Client: The target is a bacterial MmcQ-like protein.

Target sequence: MNPNTTLHKYLINLPAALLDYPFGDDIHVYKVEGKVFAIYFEDAKSKRLNLKCDPVLAEQLRMVFSEVTPGYHMNKKHWNTVDLTGNLPQSEVFKQIDHSYALIVKKLPKAVKQRLRIQHEGLAWLS

Starting nanobody: EVQLVESGGGVVQPGGSLRLSCAASGFTVSSYIMAWYRQAAGIERELIASIFSEGNIGYVDSVKGRFTISRDNSENTMYLQMNSLRAEDTGLYYCARIDYSGPQLFYWGQGTLVTVSS

The predicted pose of the binder on its target:
């Protein structure tokens, strides 16, 4: 993904976010403390983002938005694929990113969560 | 304190209509994802309709064209207009509030019973 895109900037600016594949291939993996919270993939015809989601909320999103489908090459109960070439508002994409990130950081070990809270005011809510 | 109170359930003949209400307190309905679920005897609760804060609406296929979800922000109430009711629509109907970022993802009402029988 082009590092100048609004999407990349949103993803990488989440607290402690790191990109594992910063160049050259079709798959870009965003992680926090070694855990994946977003996978971006692009080919000639599509731009897609895999995100973790609560299974009950995932059902609602898939029902309301045609751009949201079960996770491509992921656990389909817990992951969605978001088609970025459709009409889904950017604000909705960002909400789903925030949700995925929150699910991942909430499950980190207690000591890791404590360190993250100290290092990042944006994670003061994390317990 | 978030509260959701369903009403409007009852007994109706096949082909009939009912309008369900979900009166909300402790929050503004237009600020959250709101949804209707139903539960038939011996079956898991199923999502049937949802309305997002931005106004996007979705329905499960079995109710499309027959049911309409809406909200009235002045009364802080969500509605489900149910037309062309069928026996398989019988069940306990729940409203729900969904909050992506809240400490509790879901809040549920107590349910209102809909019975479709001849």
């Amino acid at each position: 993904m082009n590092p100048n895109t609004t999407l990349h900037k949103y993803l990488i600016n989440l607290p402690a976010a790191l990109l594992d594949y910063p160049f050259g291939d079709d798959i870009h993996v965003y992680k926090v403390e070694g855990k994946v919270f977003a996978i971006y993939f692009e080919d000639a015809k599509s731009k897609r983002l895999n995100l973790k989601c609560d299974p009950v909320l995932a059902e609602q999103l898939r029902m309301v938005f045609s751009e949201v489908t079960p996770g491509y090459h992921m656990n389909k109960k817990h992951w969605n694929t978001v088609d970025l070439t459709g009409n889904l508002p950017q604000s909705e994409v960002f909400k789903q990113i925030d949700h995925s990130y929150a699910l991942i950081v909430k499950k980190l070990p207690k000591a890791v969560k404590q360190r993250l809270r100290i290092q990042h005011e944006g994670l003061a809510w994390l317990s | 304190e978030v509260q959701l109170v369903e009403s409007g359930g009852g007994v109706v003949q096949p082909g009939g209509s009912l309008r369900l209400s979900c009166a909300a307190s402790g929050f503004t309905v237009s600020s959250y994802i709101m949804a209707w679920y139903r539960q038939a005897a011996g079956i898991e609760r199923e999502l049937i309709a949802s309305i997002f804060s931005e106004g996007n609406i979705g329905y499960v296929d079995s109710v499309k064209g027959r049911f309409t979800i809406s909200r009235d922000n002045s009364e802080n109430t969500m509605y489900l207009q149910m037309n062309s009711l069928r026996a398989e629509d019988t069940g306990l109907y729940y409203c729900a509030r969904i909050d992506y970022s809240g400490p509790q993802l879901f809040y549920w009402g107590q349910g209102t019973l809909v019975t479709v029988s001849s």

Consultant: All structures and binding outcomes here are computed by a model rather than measured.

Client: How does G58V+Y59I fare?

Consultant: In the binder's CDR2, Gly58 grazes target Met63 and Val64, and Tyr59 grazes Met63. The variant underperforms the starting sequence in silico and is dropped. It has no reliable bound arrangement, and neither substitution can be blamed separately.

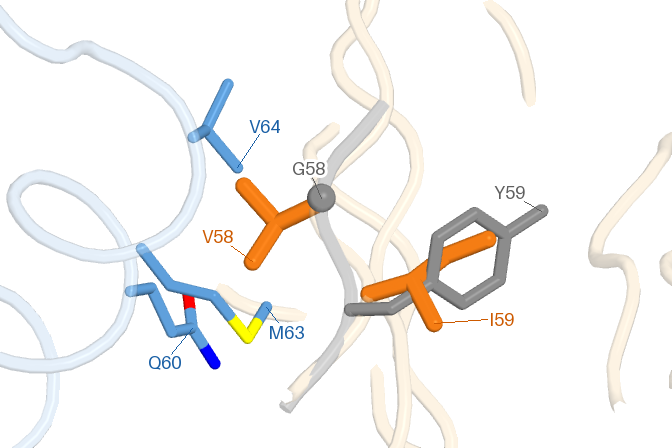
G58V+Y59I overlaid on the starting pose near target Gln60, Met63 and Val64, with old side chains gray, new ones orange and target residues blue. Here and below, any dashes link polar atoms that lie close in one sampled model; the description keeps to bonds found in a majority of the models.

Client: What about I33L?

Consultant: Ile33, in CDR1, lightly touches target Leu57 and Gln60. This variant is more likely to bind, by the model, and becomes the parent sequence. Leucine makes the same faint contacts, but hydrogen bonds appear from binder Ser50, Ser53 and Glu54 to target Gln60, Lys95 and Ser91, respectively, while binder Ile98 leaves Gln60. Moving the side chain's branch may let CDR2 settle differently.

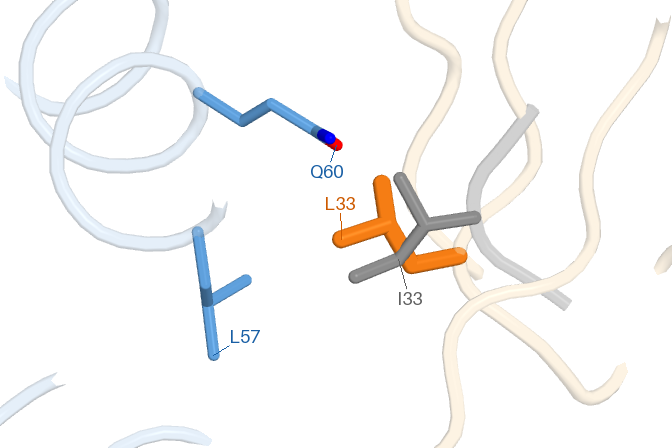
I33L beside target Leu57 and Gln60.

Client: And F52L+Y59I?

Consultant: Phe52, in CDR2, rests against the target's hydrophobic Leu61, Val64 and Phe65, while binder Tyr59 skims target Met63. The pair outperforms in silico and is carried forward. Leu52 meets target Phe65, Pro89 and Glu92, and Ile59 brushes Met63 and Val64. Binder Asn56 also moves from Phe65 to Pro89. That shift may suit CDR2, though the credit belongs to the pair.

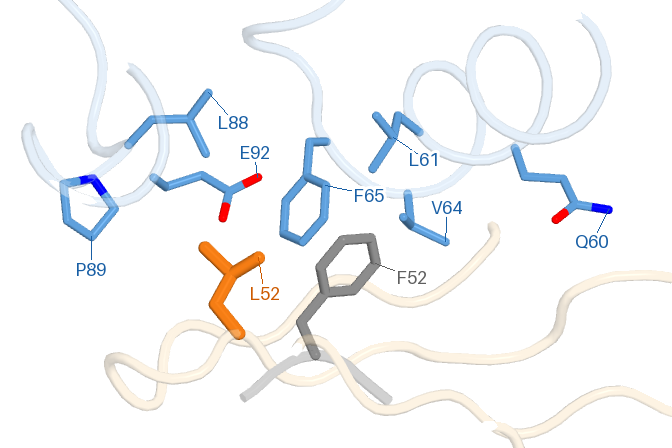
F52L among target Leu61, Val64, Phe65, Pro89 and Glu92.

Client: What does E54R do?

Consultant: The binder's Glu54, in CDR2, lies against target Pro89, hydrogen-bonds to Ser91 and the Glu92 backbone, and forms a salt bridge with Lys95, despite Glu92's nearby negative charge. Arginine leaves the binder far less likely to bind, by the model, with no dependable placement. Its length and repulsion from Lys95 may outweigh any attraction to Glu92.

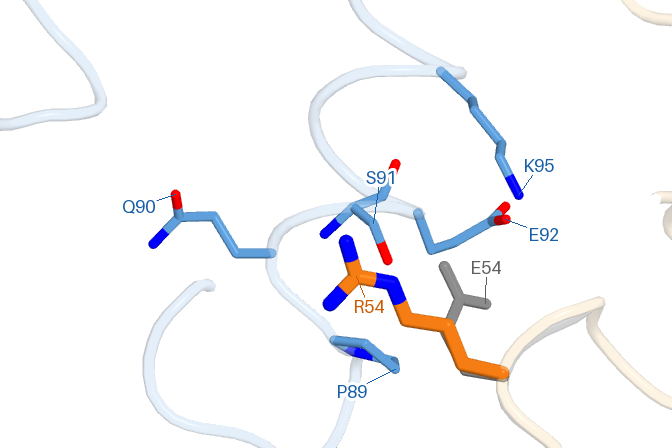
E54R overlaid on the parent pose near target Pro89, Ser91, Glu92 and Lys95.

Client: How about L33P+L52F?

Consultant: Binder Leu33 now just reaches target Leu61, and Leu52 contacts target Phe65, Pro89 and Glu92. The variant is about level in silico, so the parent sequence stays. Pro33 makes no stable contact, while Phe52 returns to target Leu61, Val64 and Phe65. The substitutions could each be neutral or could offset one another.

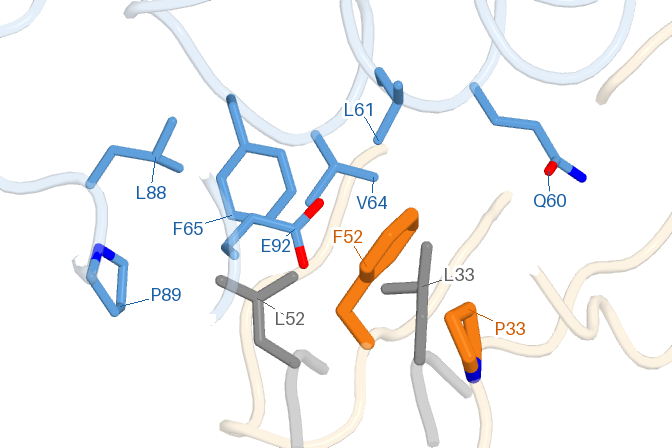
L33P+L52F with target Gln60, Leu61, Val64, Phe65, Pro89 and Glu92.

Client: What happens with L52I?

Consultant: Binder Leu52 spans target Phe65, Pro89 and Glu92. Its isomer underperforms in silico. Ile52 keeps only Phe65, and binder Ser53 and Glu54 lose their hydrogen bonds to target Lys95 and Ser91. Branching next to the backbone may fit this part of the loop poorly.

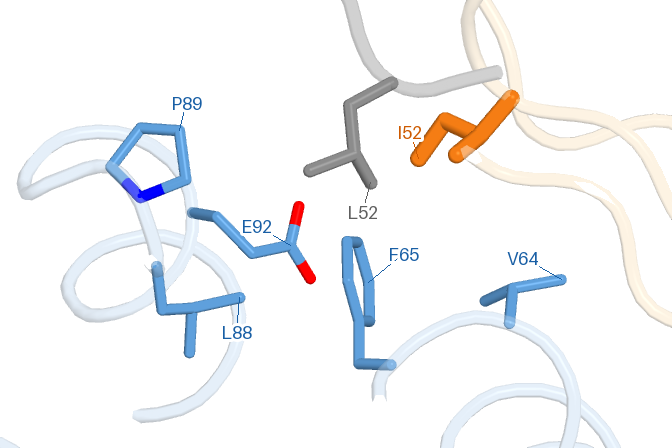
L52I near target Phe65, Pro89 and Glu92.

Client: And G58V by itself?

Consultant: Binder Gly58 sits at the edge of target Val64 and Phe65. Valine underperforms by a wide margin in silico, and no convincing complex emerges. There may be no room for its side chain, or the backbone may need a shape that glycine adopts more easily.

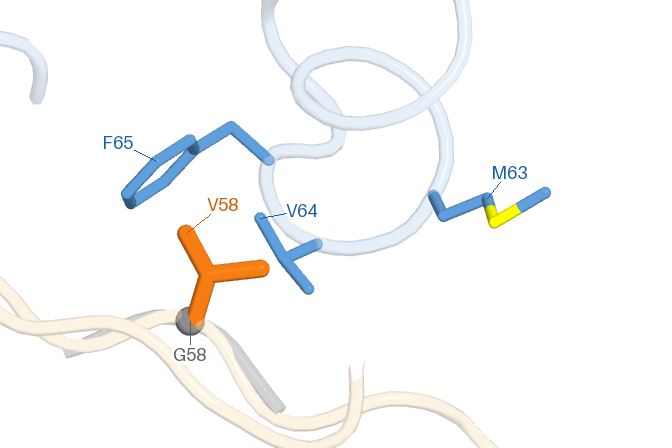
G58V overlaid on the parent pose beside target Met63, Val64 and Phe65.

Client: What comes of E54N+Y100L?

Consultant: Binder Glu54 has its polar links to target Ser91, Glu92 and Lys95. Tyr100, in CDR3, nestles against target Leu57, Glu92, Lys95, Gln96 and His99, hydrogen-bonding to Glu92 and, through its backbone, to His99. By the model, the variant is much less likely to bind. It cannot be placed reliably. Removing both a salt bridge and an aromatic ring is plausibly costly, but their shares are unknown.

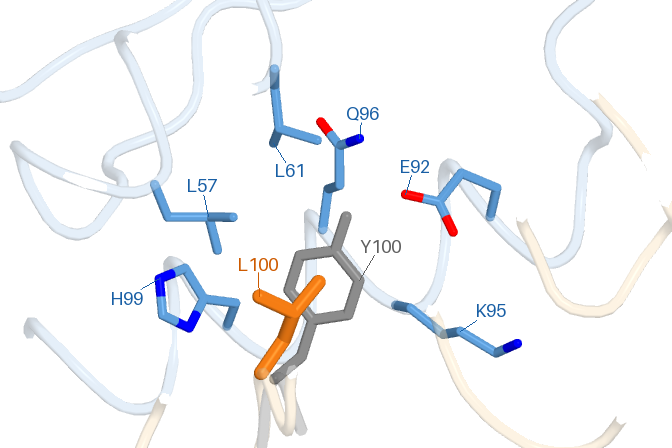
Y100L overlaid on the parent pose among target Leu57, Glu92, Lys95, Gln96 and His99.

Client: How does Y100R compare?

Consultant: Binder Tyr100 contacts those same five helical residues. The variant heavily underperforms in silico. Arg100 forms a salt bridge with target Glu92 and keeps the backbone bond to His99, but loses packing against Gln96 and His99 and brings positive charge near Lys95. The new ion pair apparently cannot replace the ring's fit.

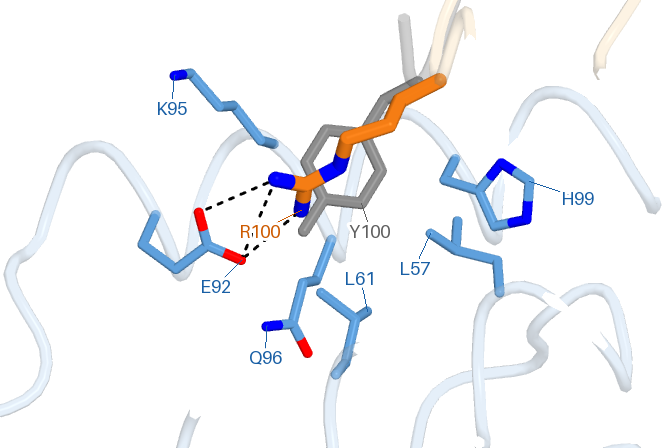
Y100R among target Leu57, Glu92, Lys95, Gln96 and His99.

Client: What about G58P?

Consultant: Binder Gly58 has only glancing contact with target Val64 and Phe65. With proline, binding is far less likely by the model, which finds no trustworthy pose. Like valine, proline adds bulk and restricts the backbone, and either could be responsible.

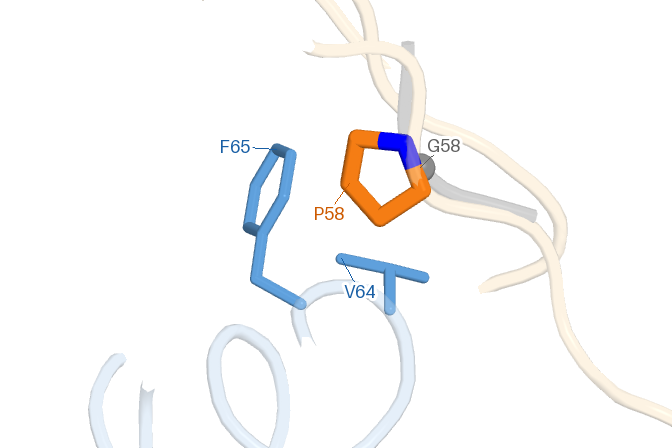
G58P overlaid on the parent pose near target Val64 and Phe65.

Client: And L52S?

Consultant: Binder Leu52 lies against target Phe65, Pro89 and Glu92. Serine outperforms it by a wide margin in silico, giving a new parent sequence. Ser52 touches only Phe65, but binder Tyr37, Ser50 and Asn56 gain packing against target Val56, Gln60 and Phe65, respectively. A small residue may let the surrounding surface seat better, even though binder Glu54 loses its salt bridge to target Lys95.

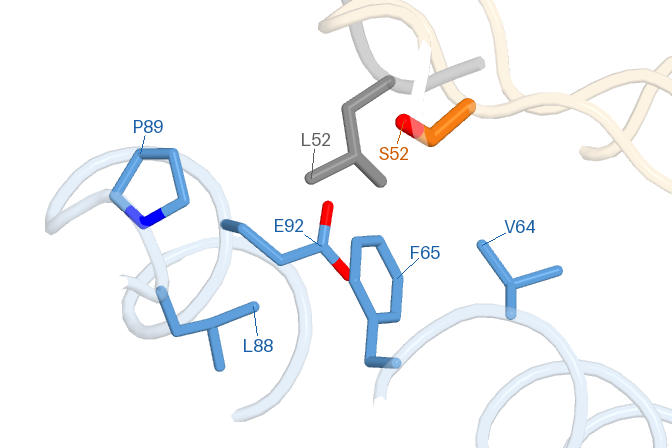
L52S near target Phe65, Pro89 and Glu92.

Client: What does Y100S do?

Consultant: Binder Tyr100 now contacts target Leu61, Glu92, Lys95, Gln96 and His99, with both hydrogen bonds intact. The model makes this variant far less likely to bind. Ser100 retains only the His99 contacts, and neighboring Ser101 loses its hydrogen bonds to the target backbone. A hydroxyl without the ring's reach and surface seems insufficient.

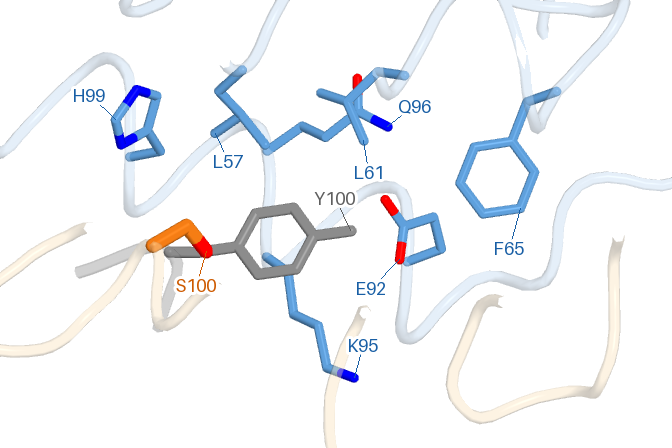
Y100S among target Leu61, Glu92, Lys95, Gln96 and His99.

Client: How does L33T fare?

Consultant: Binder Leu33 brushes target Leu57, Gln60, Leu61 and Val64. In silico, threonine underperforms sharply. It grazes only Gln60, while binder Tyr37 loses its hydrogen bond to that residue and binder Ile98 leaves Leu57. Leucine may support its neighbors' contacts, although the level result for proline alongside Phe52 suggests that this depends on context.

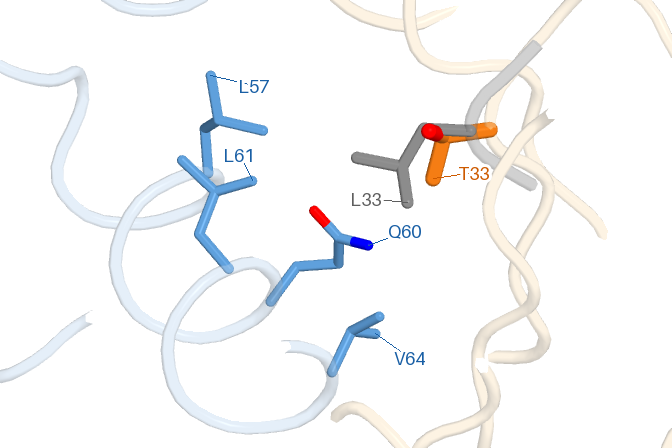
L33T beside target Leu57, Gln60, Leu61 and Val64.

Client: What about A35S?

Consultant: Ala35, in CDR1, makes marginal contact with target Gln60. The variant is less likely to bind, by the model. Serine's own contact is similar, but binder Tyr37, Ser50 and Ile98 lose packing against target Val56, Gln60 and Leu57, respectively. The added hydroxyl may disturb those neighbors.

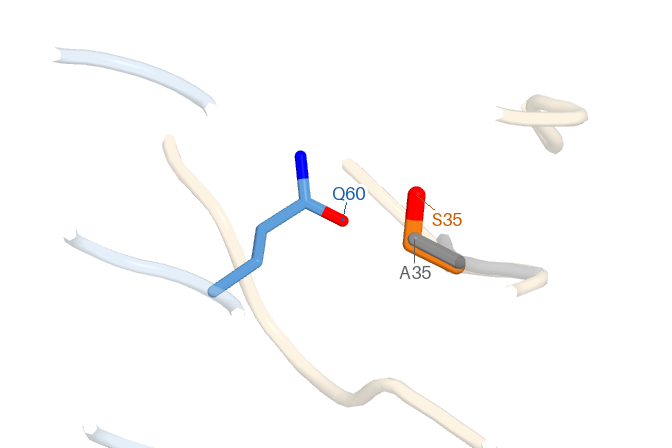
A35S beside target Gln60.

Client: And S52F+S101R?

Consultant: Binder Ser52 touches target Phe65, and Ser101, in CDR3, hydrogen-bonds to the backbone of target Asp98 and His99. Together the substitutions greatly underperform in silico. Phe52 covers target Leu61, Val64, Phe65 and Glu92, while Arg101 trades the backbone bonds for a salt bridge with Asp98 and contact with target Trp125. Binder Tyr37, Ser50 and Ile98 again lose packing, so the added bulk may unseat them, though neither substitution is isolated.

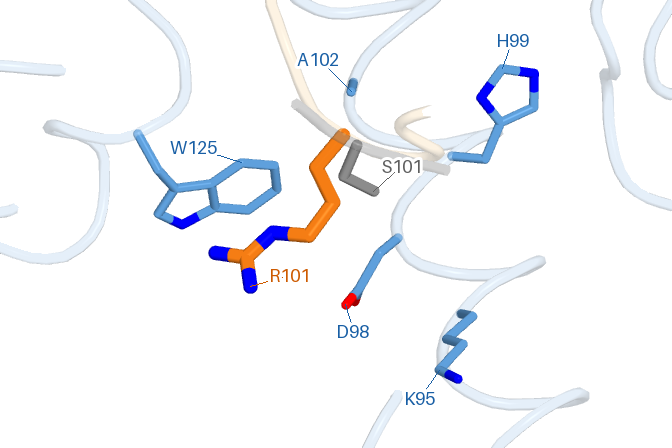
S101R near target Asp98, His99 and Trp125.

Client: What happens with A35L?

Consultant: Binder Ala35 only skims target Gln60. Leucine makes binding much less likely, by the model, and the complex is uncertain. Taken with the serine result, this suggests a tight space best filled by a small nonpolar group.

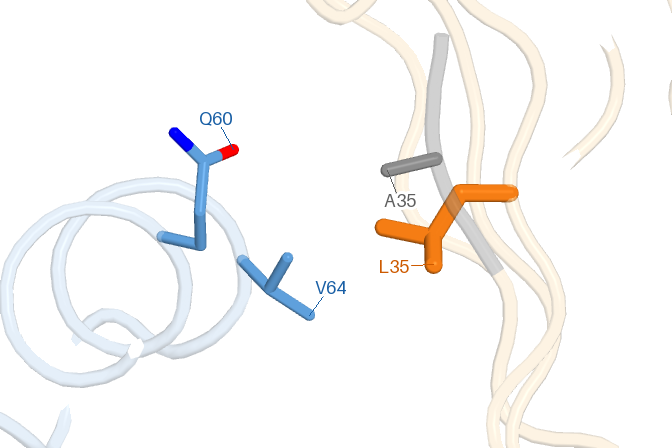
A35L overlaid on the parent pose near target Gln60 and Val64.

Client: How about S52N?

Consultant: Binder Ser52 rests on target Phe65. Asparagine underperforms severely in silico and yields no reliable pose, so contacts cannot explain the result. Size alone seems insufficient, since leucine and phenylalanine both give defined complexes; the amide may be poorly accommodated beside this hydrophobic patch.

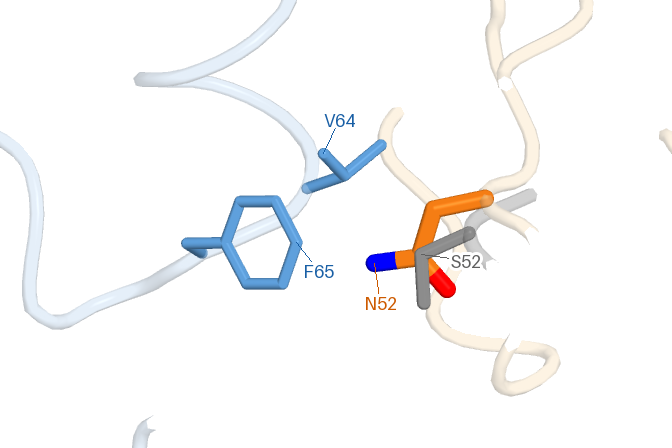
S52N overlaid on the parent pose beside target Val64 and Phe65.

Client: And N56I?

Consultant: The binder's Asn56, in CDR2, leans on target Phe65. The variant is about as likely to bind as the parent sequence, by the model, and is not kept. Ile56 adds contact with target Val64, while binder Ser101 loses its bond to target Asp98. The two effects may cancel.

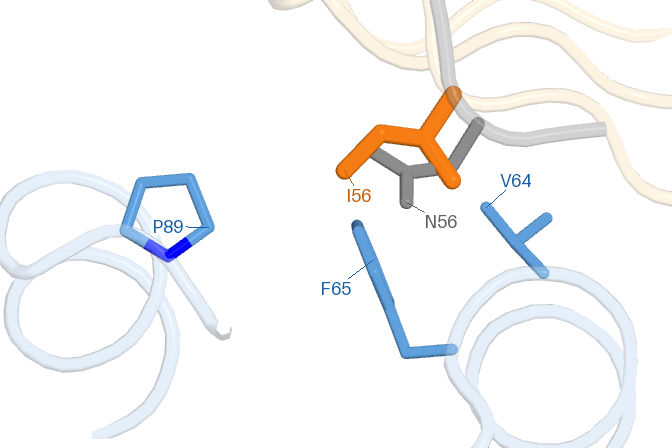
N56I near target Val64, Phe65 and Pro89.

Client: Which sequence comes out best overall?

Consultant: The one carrying I33L+F52S+Y59I relative to the start. It far outperforms the starting nanobody in silico, and its interface is predicted with confidence.

Final sequence: EVQLVESGGGVVQPGGSLRLSCAASGFTVSSYLMAWYRQAAGIERELIASISSEGNIGIVDSVKGRFTISRDNSENTMYLQMNSLRAEDTGLYYCARIDYSGPQLFYWGQGTLVTVSS

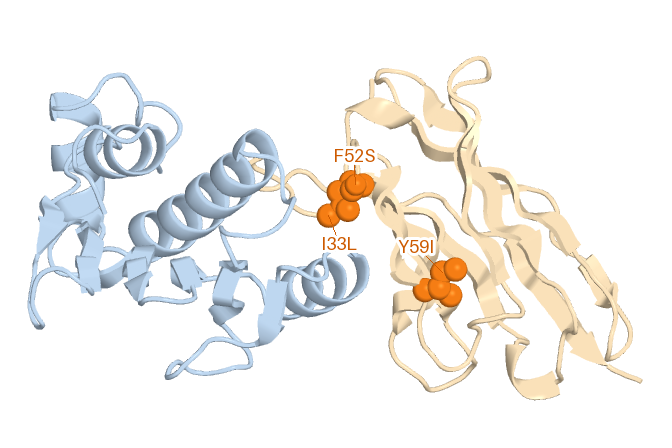
The final complex, with the target pale blue, the binder pale orange and side chains that differ from the start as orange spheres.

Client: What does this target want from a binder?

Consultant: The predictions favor tyrosine at binder position 100, set against target Leu61 and the helix from Glu92 to His99, with Ser101 bonding to that helix's backbone. Binder Tyr37 and Ser50 hydrogen-bond to target Gln60, while the binder's hydrophobic Leu47, Ile98, Leu105 and Phe106 cover the target from Asp54 to Met63. No variant probes those six positions.

Around these contacts, the model prefers small binder residues, Ala35, Ser52 and Gly58, along with leucine at 33 and glutamate over arginine at 54. Position 56 accepts asparagine or isoleucine, and Ile59's own contribution is unresolved. The predictions argue against replacing Tyr100, enlarging positions 35 or 58, or placing threonine at 33 or asparagine at 52. They also caution against judging a substitution by its own new contacts, since an added salt bridge can come with lost packing elsewhere.